Target, a bacterial orotate phosphoribosyltransferase: MQEMVKIKSKSNPNVVLKAIPGHFVTPNSHVNYFLDMTTLKSRLSEASAAARELSKQIALDTIVDTIVCIDGCEIIGAFLAEELTRAGIYSMNAHNTIYIITPEYINSGQLLFRENLLPMIKGKNVLLLLASATTGQTISKATQALTYYGAKISGISSVFSAANSLMGVPIKSLFYISDIPDYHAYNPEGCTLCKEGKCIDAFANGYGYSRIR

Starting design, a 73-residue minibinder: MSLKELLREVIEEYQRMLASYGVKARYRAHEKNLLENAEEILEVLAQEFKNAGNRKGYELALAGIEEYRRERR

In silico complex, binder last:
Amino acid sequence: MQEMVKIKSKSNPNVVLKAIPGHFVTPNSHVNYFLDMTTLKSRLSEASAAARELSKQIALDTIVDTIVCIDGCEIIGAFLAEELTRAGIYSMNAHNTIYIITPEYINSGQLLFRENLLPMIKGKNVLLLLASATTGQTISKATQALTYYGAKISGISSVFSAANSLMGVPIKSLFYISDIPDYHAYNPEGCTLCKEGKCIDAFANGYGYSRIR
Amino acid sequence: MSLKELLREVIEEYQRMLASYGVKARYRAHEKNLLENAEEILEVLAQEFKNAGNRKGYELALAGIEEYRRERR
């Protein structure tokens, strides 16, 4: 693994994307950078700044009843709900309030909403918030689960996205591929790093990485 | 099977899966790092095996996760 690269948002210097060059195996891909979002998710000033920037991307006529947080974005999600409320984003919930919830994952990578969460998503306008969208698999599975439970998708927000949209739905992100020099995500069967014989450095998911070297 | 043996089997199956794509994944690992990070490694690989339809690899990875949790109780 190489030295970490820090990429600051031009609109807010407290929003920093940290990228570690290497050869990483993820559940869905091989990637040449691990995107370390630990401090964006956990440091007060960074999570608050990220939420402020995300709120600016959301149209004021959007209805948001619930923010569904995946990949450990609950702190960002709480600040985002506050920013949206301050901006006058309408909620159809009682008292014009936004819920912030996190589903469980099951072995298939599908989302599970236990029965006590269903009132917050069934028939509700849901904003999906995630840390990283590379292949769109996470978003596809999340939107399928939410639709199964009767939710309406108001939008998709992320810290990083490889794409600007999925199936015609825009992905509003703080960072995109163009912000990371030479970023690549490969299907495992077509990984250039493997073909070049470069050693795998770590296994990674949306929460972190575990080195093997 | 012990956790160490299950982890070796899972990694070997992953290498065989990558080899079937015409590539040879290279890695050098210290046993200590593998064992310390066993649950995380196995969870990532379980999903990769599932995505690829590799039932053998998936079942080995789940068995490894179960064994890791048993040893840590």
């Amino acid at each position: 693994m190489q030295e970490m690269v820090k990429i600051k948002s031009k609109s807010n210097p407290n929003v920093v994307l940290k990228a570690i060059p290497g050869h990483f195996v993820t559940p869905n891909s091989h990637v040449n950078y691990f995107l370390d979002m630990t401090t964006l998710k956990s440091r007060l000033s960074e999570a608050s700044a990220a939420a402020r920037e995300l709120s600016k991307q959301i149209a004021l006529d959007t209805i948001v009843d619930t923010i569904v947080c995946i990949d450990g974005c609950e702190i960002i999600g709480a600040f985002l709900a506050e920013e949206l409320t301050r901006a006058g984003i309408y909620s159809m919930n009682a008292h014009n309030t936004i819920y912030i919830i996190t589903p469980e994952y099951i072995n298939s990578g599908q989302l599970l909403f236990r029965e006590n969460l269903l009132p917050m998503i069934k028939g509700k306008n849901v904003l999906l918030l995630l840390a990283s969208a590379t292949t769109g698999q996470t978003i596809s599975k999340a939107t399928q689960a939410l639709t199964y439970y009767g939710a309406k998708i108001s939008g998709i927000s992320s810290v990083f996205s490889a794409a600007n949209s999925l199936m015609g739905v825009p992905i509003k992100s703080l960072f995109y591929i163009s912000d990371i020099p030479d970023y690549h995500a490969y299907n495992p069967e077509g990984c250039t790093l493997c073909k070049e014989g470069k050693c795998i450095d770590a296994f990674a998911n949306g929460y972190g990485y575990s080195r093997i070297r | 099977m012990s956790l160490k043996e299950l982890l070796r089997e899972v990694i070997e199956e992953y290498q065989r899966m990558l080899a079937s794509y015409g590539v040879k994944a290279r890695y050098r690992a210290h046993e200590k790092n593998l064992l310390e990070n066993a649950e995380e490694i196995l969870e990532v690989l379980a999903q990769e095996f599932k995505n690829a339809g590799n039932r053998k690899g998936y079942e080995l990875a789940l068995a490894g996760i179960e064994e890791y949790r048993r040893e840590r109780r």

The site on the target takes in the stretch from Val25 to His30, a mostly looped region from Pro188 to Ile200, and the C-terminal residues from Phe203 to Arg213. It mixes hydrophobic side chains with exposed backbone and a few charges. All structures and outcomes here are computed predictions, and no binding has been measured. Each mutant is built on and compared with the incumbent, the best design so far.

The first mutant, R26I/R28G/I41F, is a predicted loss against the starting design. It removes two arginines from the binder's loop and enlarges a side chain on helix 2. Neither design can be placed reliably on the target, so contacts cannot explain the difference.

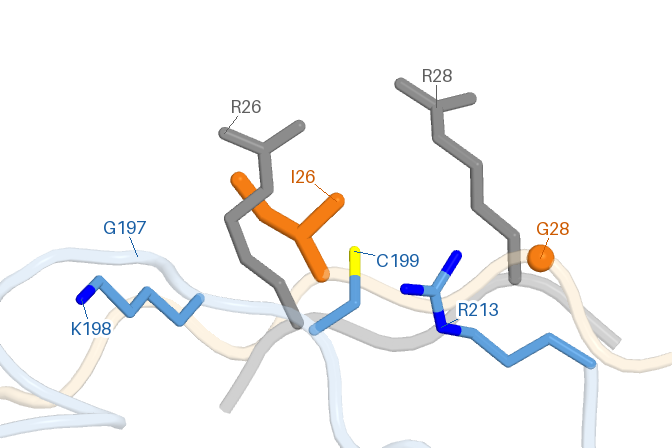
R26I and R28G with target Gly197, Lys198, Cys199 and Arg213, showing old side chains in gray, new ones in orange and target residues in blue. These views use one predicted model apiece and draw its polar contacts as dashes; the text follows the consensus of the predictions, so the two can differ.

Y21G/V23E/H30Y is expected to hurt. Helix 1 loses an aromatic ring, while the loop gains an acid and trades histidine for tyrosine. The binding mode stays uncertain, and no single substitution can be blamed.

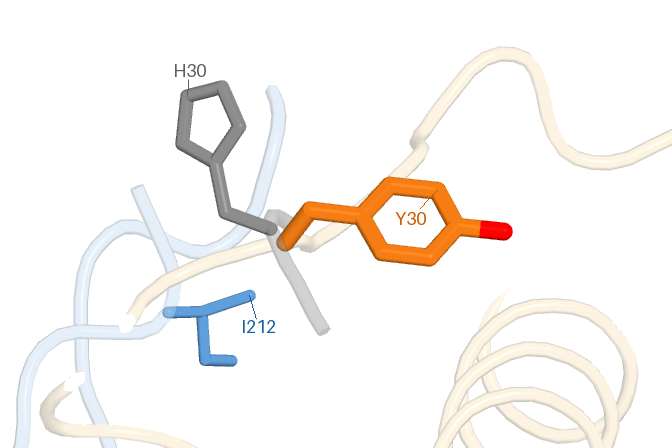
H30Y with target Ile212.

L34V is predicted to be tolerated. The shorter side chain on helix 2 makes no consistent contact with the target, and the starting design remains the incumbent.

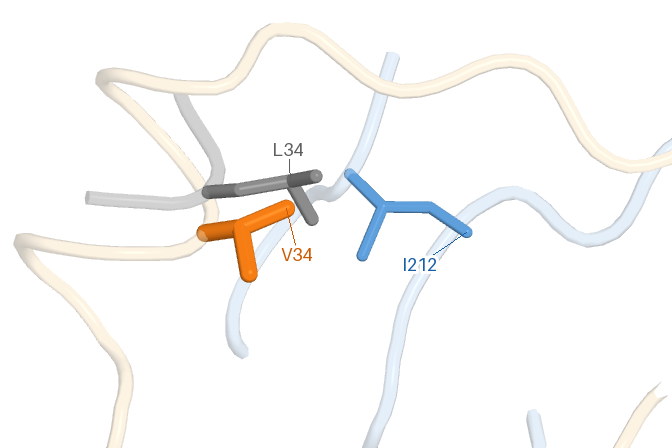
L34V with target Ile212.

E48T brings a large predicted gain and is carried forward. The binder now takes up a defined position, with Thr48 on helix 2 resting against target Pro27 and hydrogen bonding to its backbone. A plausible reading is that a small neutral side chain suits this spot, whereas glutamate is costly to desolvate and cannot donate a hydrogen bond to a backbone carbonyl.

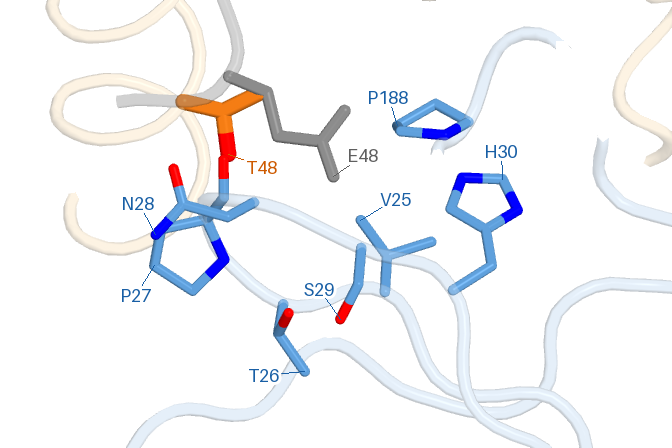
E48T with the target stretch from Val25 to His30, and Pro188.

T48Q leaves predicted binding about the same. Gln48 gives up the hydrogen bond to target Pro27 but bonds to the backbone of Thr26 and Ser29 and touches both Val25 and Pro27. Binder Leu18, Tyr21 and Val23 shift their contacts, and Asn37 loses its bond to target Arg211. These changes appear to cancel out, and Thr48 stays.

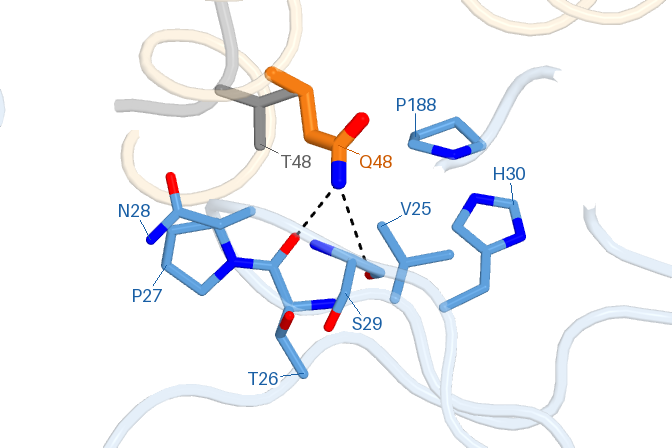
T48Q with target Val25, Thr26, Pro27 and Ser29.

Y21R is predicted to strengthen binding, and the mutant becomes the incumbent. Tyr21 on helix 1 lies against target Glu189, and arginine keeps that contact while adding a salt bridge. The charge pairing probably outweighs what is lost elsewhere: binder Tyr27 leaves target Ile200 and Phe203, and binder Thr48 no longer hydrogen bonds to target Pro27.

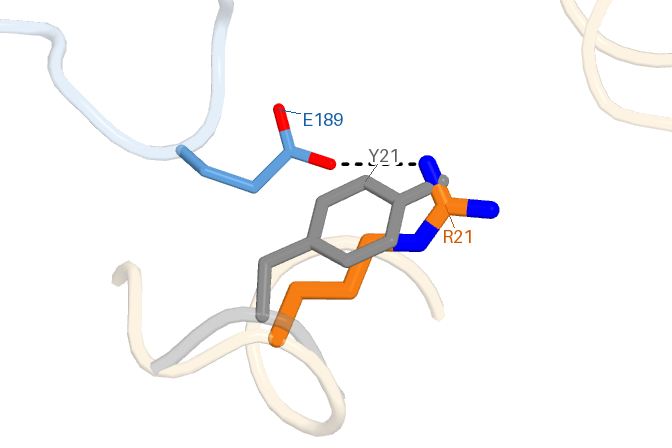
Y21R with target Glu189.

For H30D, the predicted effect is neutral. This loop residue binds target Ile212 through a hydrogen bond between main chains, which survives the change of side chain. Asp30 also touches target Arg213, with no evident benefit, and the incumbent keeps its histidine.

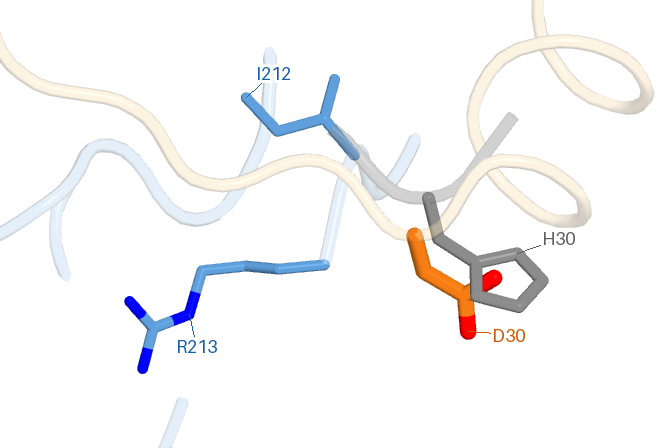
H30D with target Ile212 and Arg213.

T48Q, now in the Arg21 background, is a predicted loss. Gln48 again reaches target Val25 and the backbone of Thr26 and Ser29. Binder Leu34 gains contact with target Ile212, and binder Asn37 and Glu40 bond to target Ser210. However, binder Val44 leaves target Ala204 and Asn205, and binder Asn33 loses its bond to target Arg213. The longer side chain may shift helix 2, at a cost that depends on the rest of the design.

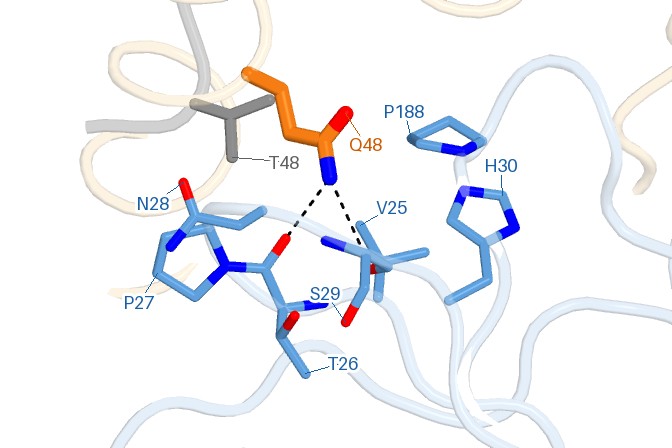
T48Q with target residues Val25 through His30.

I41F on its own is predicted to be severely damaging. Ile41 on helix 2 sits against target Phe203 and Ile212, whereas with phenylalanine the binder has no dependable placement. Both side chains are hydrophobic, so the likely problem is shape, with too little room for a rigid ring.

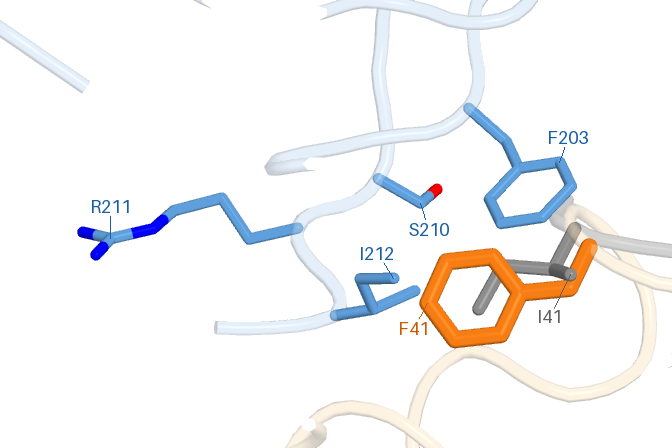
I41F with target Phe203, Ser210, Arg211 and Ile212.

The predicted effect of L18M/H30D/T48Q is negative. On helix 1, Met18 settles against target Pro188, which leucine only grazes. Asp30 keeps the main-chain bond to target Ile212, and Gln48 repeats its bonds to target Thr26 and Ser29. Binder Val44 again leaves target Ala204 and Asn205, and binder Tyr14 leaves target Val25. T48Q alone is unfavorable in this background and could account for the result, while the contribution of Met18 is unresolved.

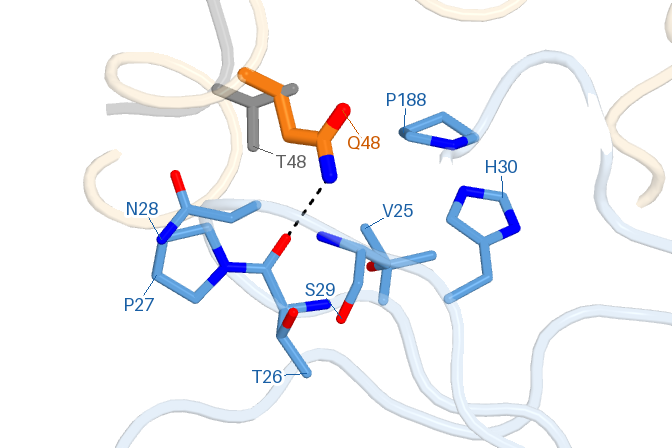
T48Q with target Val25 through His30, and Pro188.

N33E makes little predicted difference and is not kept. Asn33 on helix 2 touches target Ile212 and hydrogen bonds to the backbone of Arg213. Glutamate lies against both without that bond, and binder Asn51 gains a hydrogen bond to target Lys141. The bond from position 33 therefore seems replaceable.

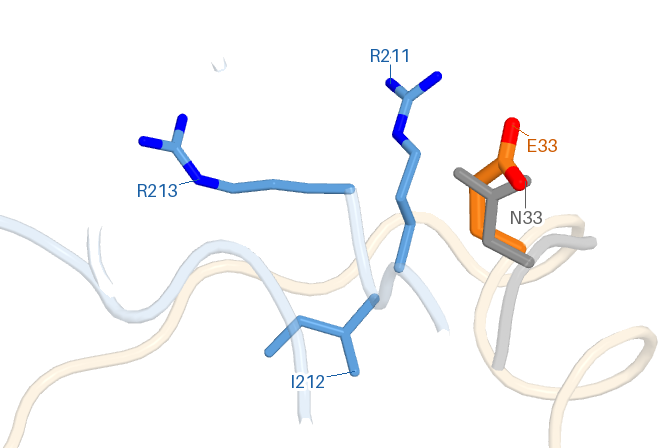
N33E with target Arg211, Ile212 and Arg213.

R26E is predicted to weaken binding. Either side chain leaves this loop position against target Gly197 and Cys199, with a main-chain bond to Ile200, so the local contacts do not explain the loss. Binder Asn33 does lose its bond to target Arg213. The charge reversal may also matter, but that is conjecture.

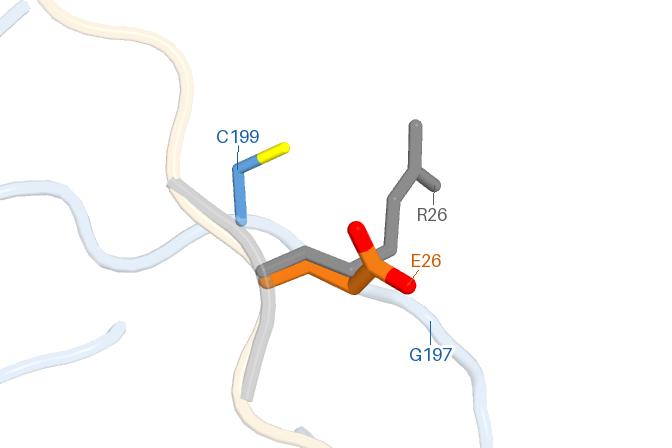
R26E with target Gly197 and Cys199.

I41V/V44M/Q47A gives a large predicted loss. All three positions lie on the binding face of helix 2. In the incumbent, Ile41 meets target Phe203 and Ile212, Val44 fits among target Thr26, Pro27, Phe203, Ala204 and Asn205, and Gln47 touches target Pro27. The mutant has no well-defined binding mode. Shrinking two side chains while lengthening the third probably spoils a close fit, though their effects cannot be separated.

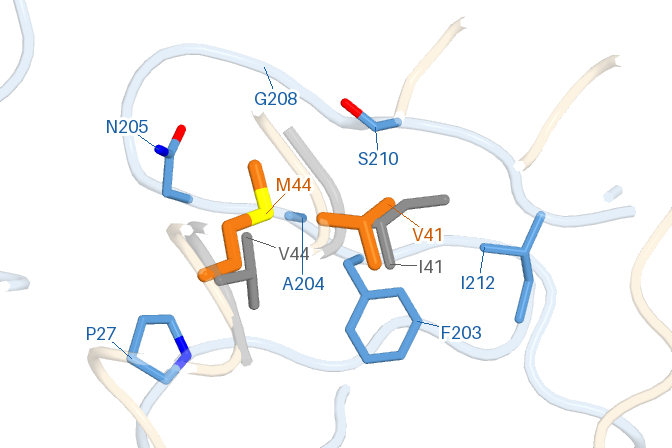
V44M and I41V with target Pro27, Phe203, Ala204, Asn205 and Ile212.

V23L/E40D/Q47E is expected to hurt badly. In the loop, Val23 touches target Glu189 and Cys194, whereas Leu23 meets Ile200 instead. On helix 2, Asp40 turns a glancing contact with target Ser210 into a hydrogen bond, and Glu47 stays on target Pro27 while adding contact with Ser108 and a salt bridge to Lys141. The new partner of position 23 suggests a displaced loop or binder, for which the added polar contacts do not compensate. No one substitution is isolated as the cause.

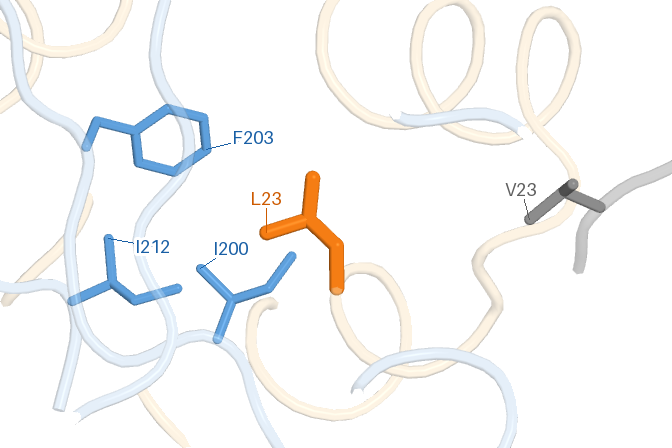
V23L with target Ile200, Phe203 and Ile212, with the old binder laid onto the new pose.

With L18N, predicted binding weakens sharply. Leu18 only brushes target His30 and Pro188, and asparagine holds no lasting contact. Binder Val44 also loses target Thr26, while binder Leu34 gains target Ile212. These small changes hardly explain so large an effect. Leucine may support the binder's own fold, a role that polar asparagine, a poor helix former, would fill badly.

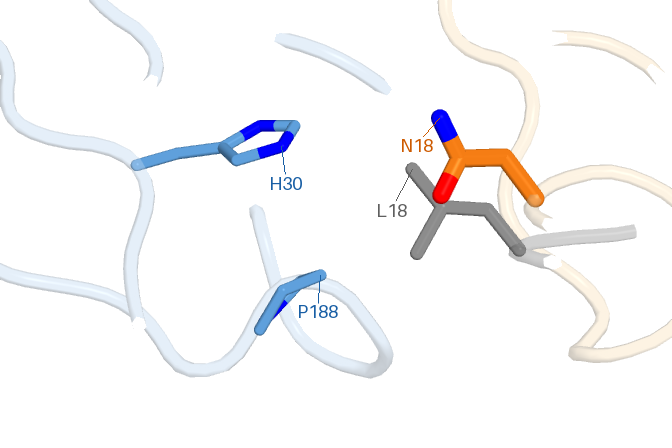
L18N with target His30 and Pro188.

Y27I/H30D/N33L is predicted to be advantageous, and all three substitutions are kept. Loop position 27 switches from target Ile212 to Ile200, and Asp30 retains the main-chain bond to target Ile212. Leu33 gives up the hydrogen bond to target Arg213 and lies along Arg211, Ile212 and Arg213. Binder Arg21 and Arg26 lose their packing against target Glu189 and Gly197, respectively. Since H30D alone is neutral, better nonpolar packing by Ile27 or Leu33 is a reasonable explanation, but the gain belongs to the combination.

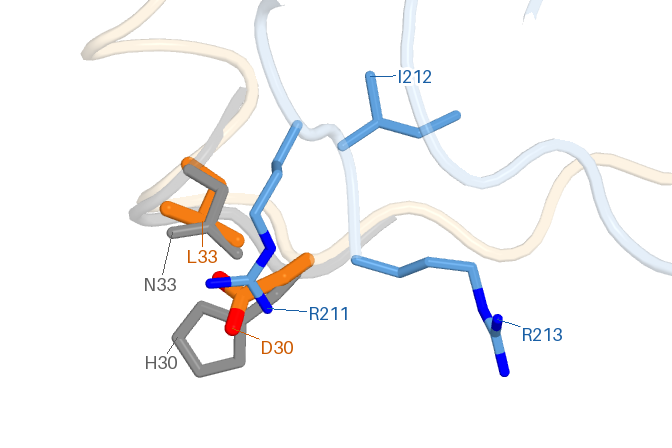
N33L and H30D with target Arg211, Ile212 and Arg213.

The best design overall is Y21R/Y27I/H30D/N33L/E48T, a large predicted gain over the start with a confidently modelled interface.

Final sequence: MSLKELLREVIEEYQRMLASRGVKARIRADEKLLLENAEEILEVLAQTFKNAGNRKGYELALAGIEEYRRERR

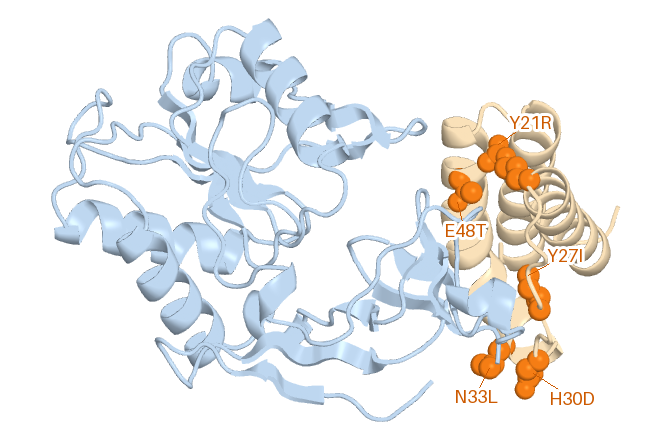
The whole final complex, with the target in pale blue, the binder in pale orange and side chains that differ from the start as orange spheres.

Against this target, the predictions favor a helix with a closely fitted, mostly hydrophobic face. Binder Ile41 and Leu45 cover target Phe203, binder Leu33, Leu34 and Ile41 gather around target Ile212, and binder Val44 spans target Pro27 and Phe203. At position 48, beside target Pro27, small neutral threonine is preferred. Glutamate is far worse there, and glutamine is at best equal.

In the binder's loop, the favored arrangement has main-chain hydrogen bonds from position 26 to target Ile200 and from position 30 to target Ile212, with Val23 and Ile27 supplying nonpolar contacts. Position 26 prefers arginine to glutamate, while position 30 accepts histidine or aspartate. On helix 1, Tyr14 engages target Val25 and His30, and Leu18 is worth keeping despite its slight contact. Arginine is favored over tyrosine at position 21, near target Glu189, although it is not among the final design's steady contacts.

The predictions argue against phenylalanine at 41, asparagine at 18, and resizing several side chains on the face of helix 2 at once. They also give little reason to add hydrogen bonds or salt bridges when the surrounding packing has to move to make room.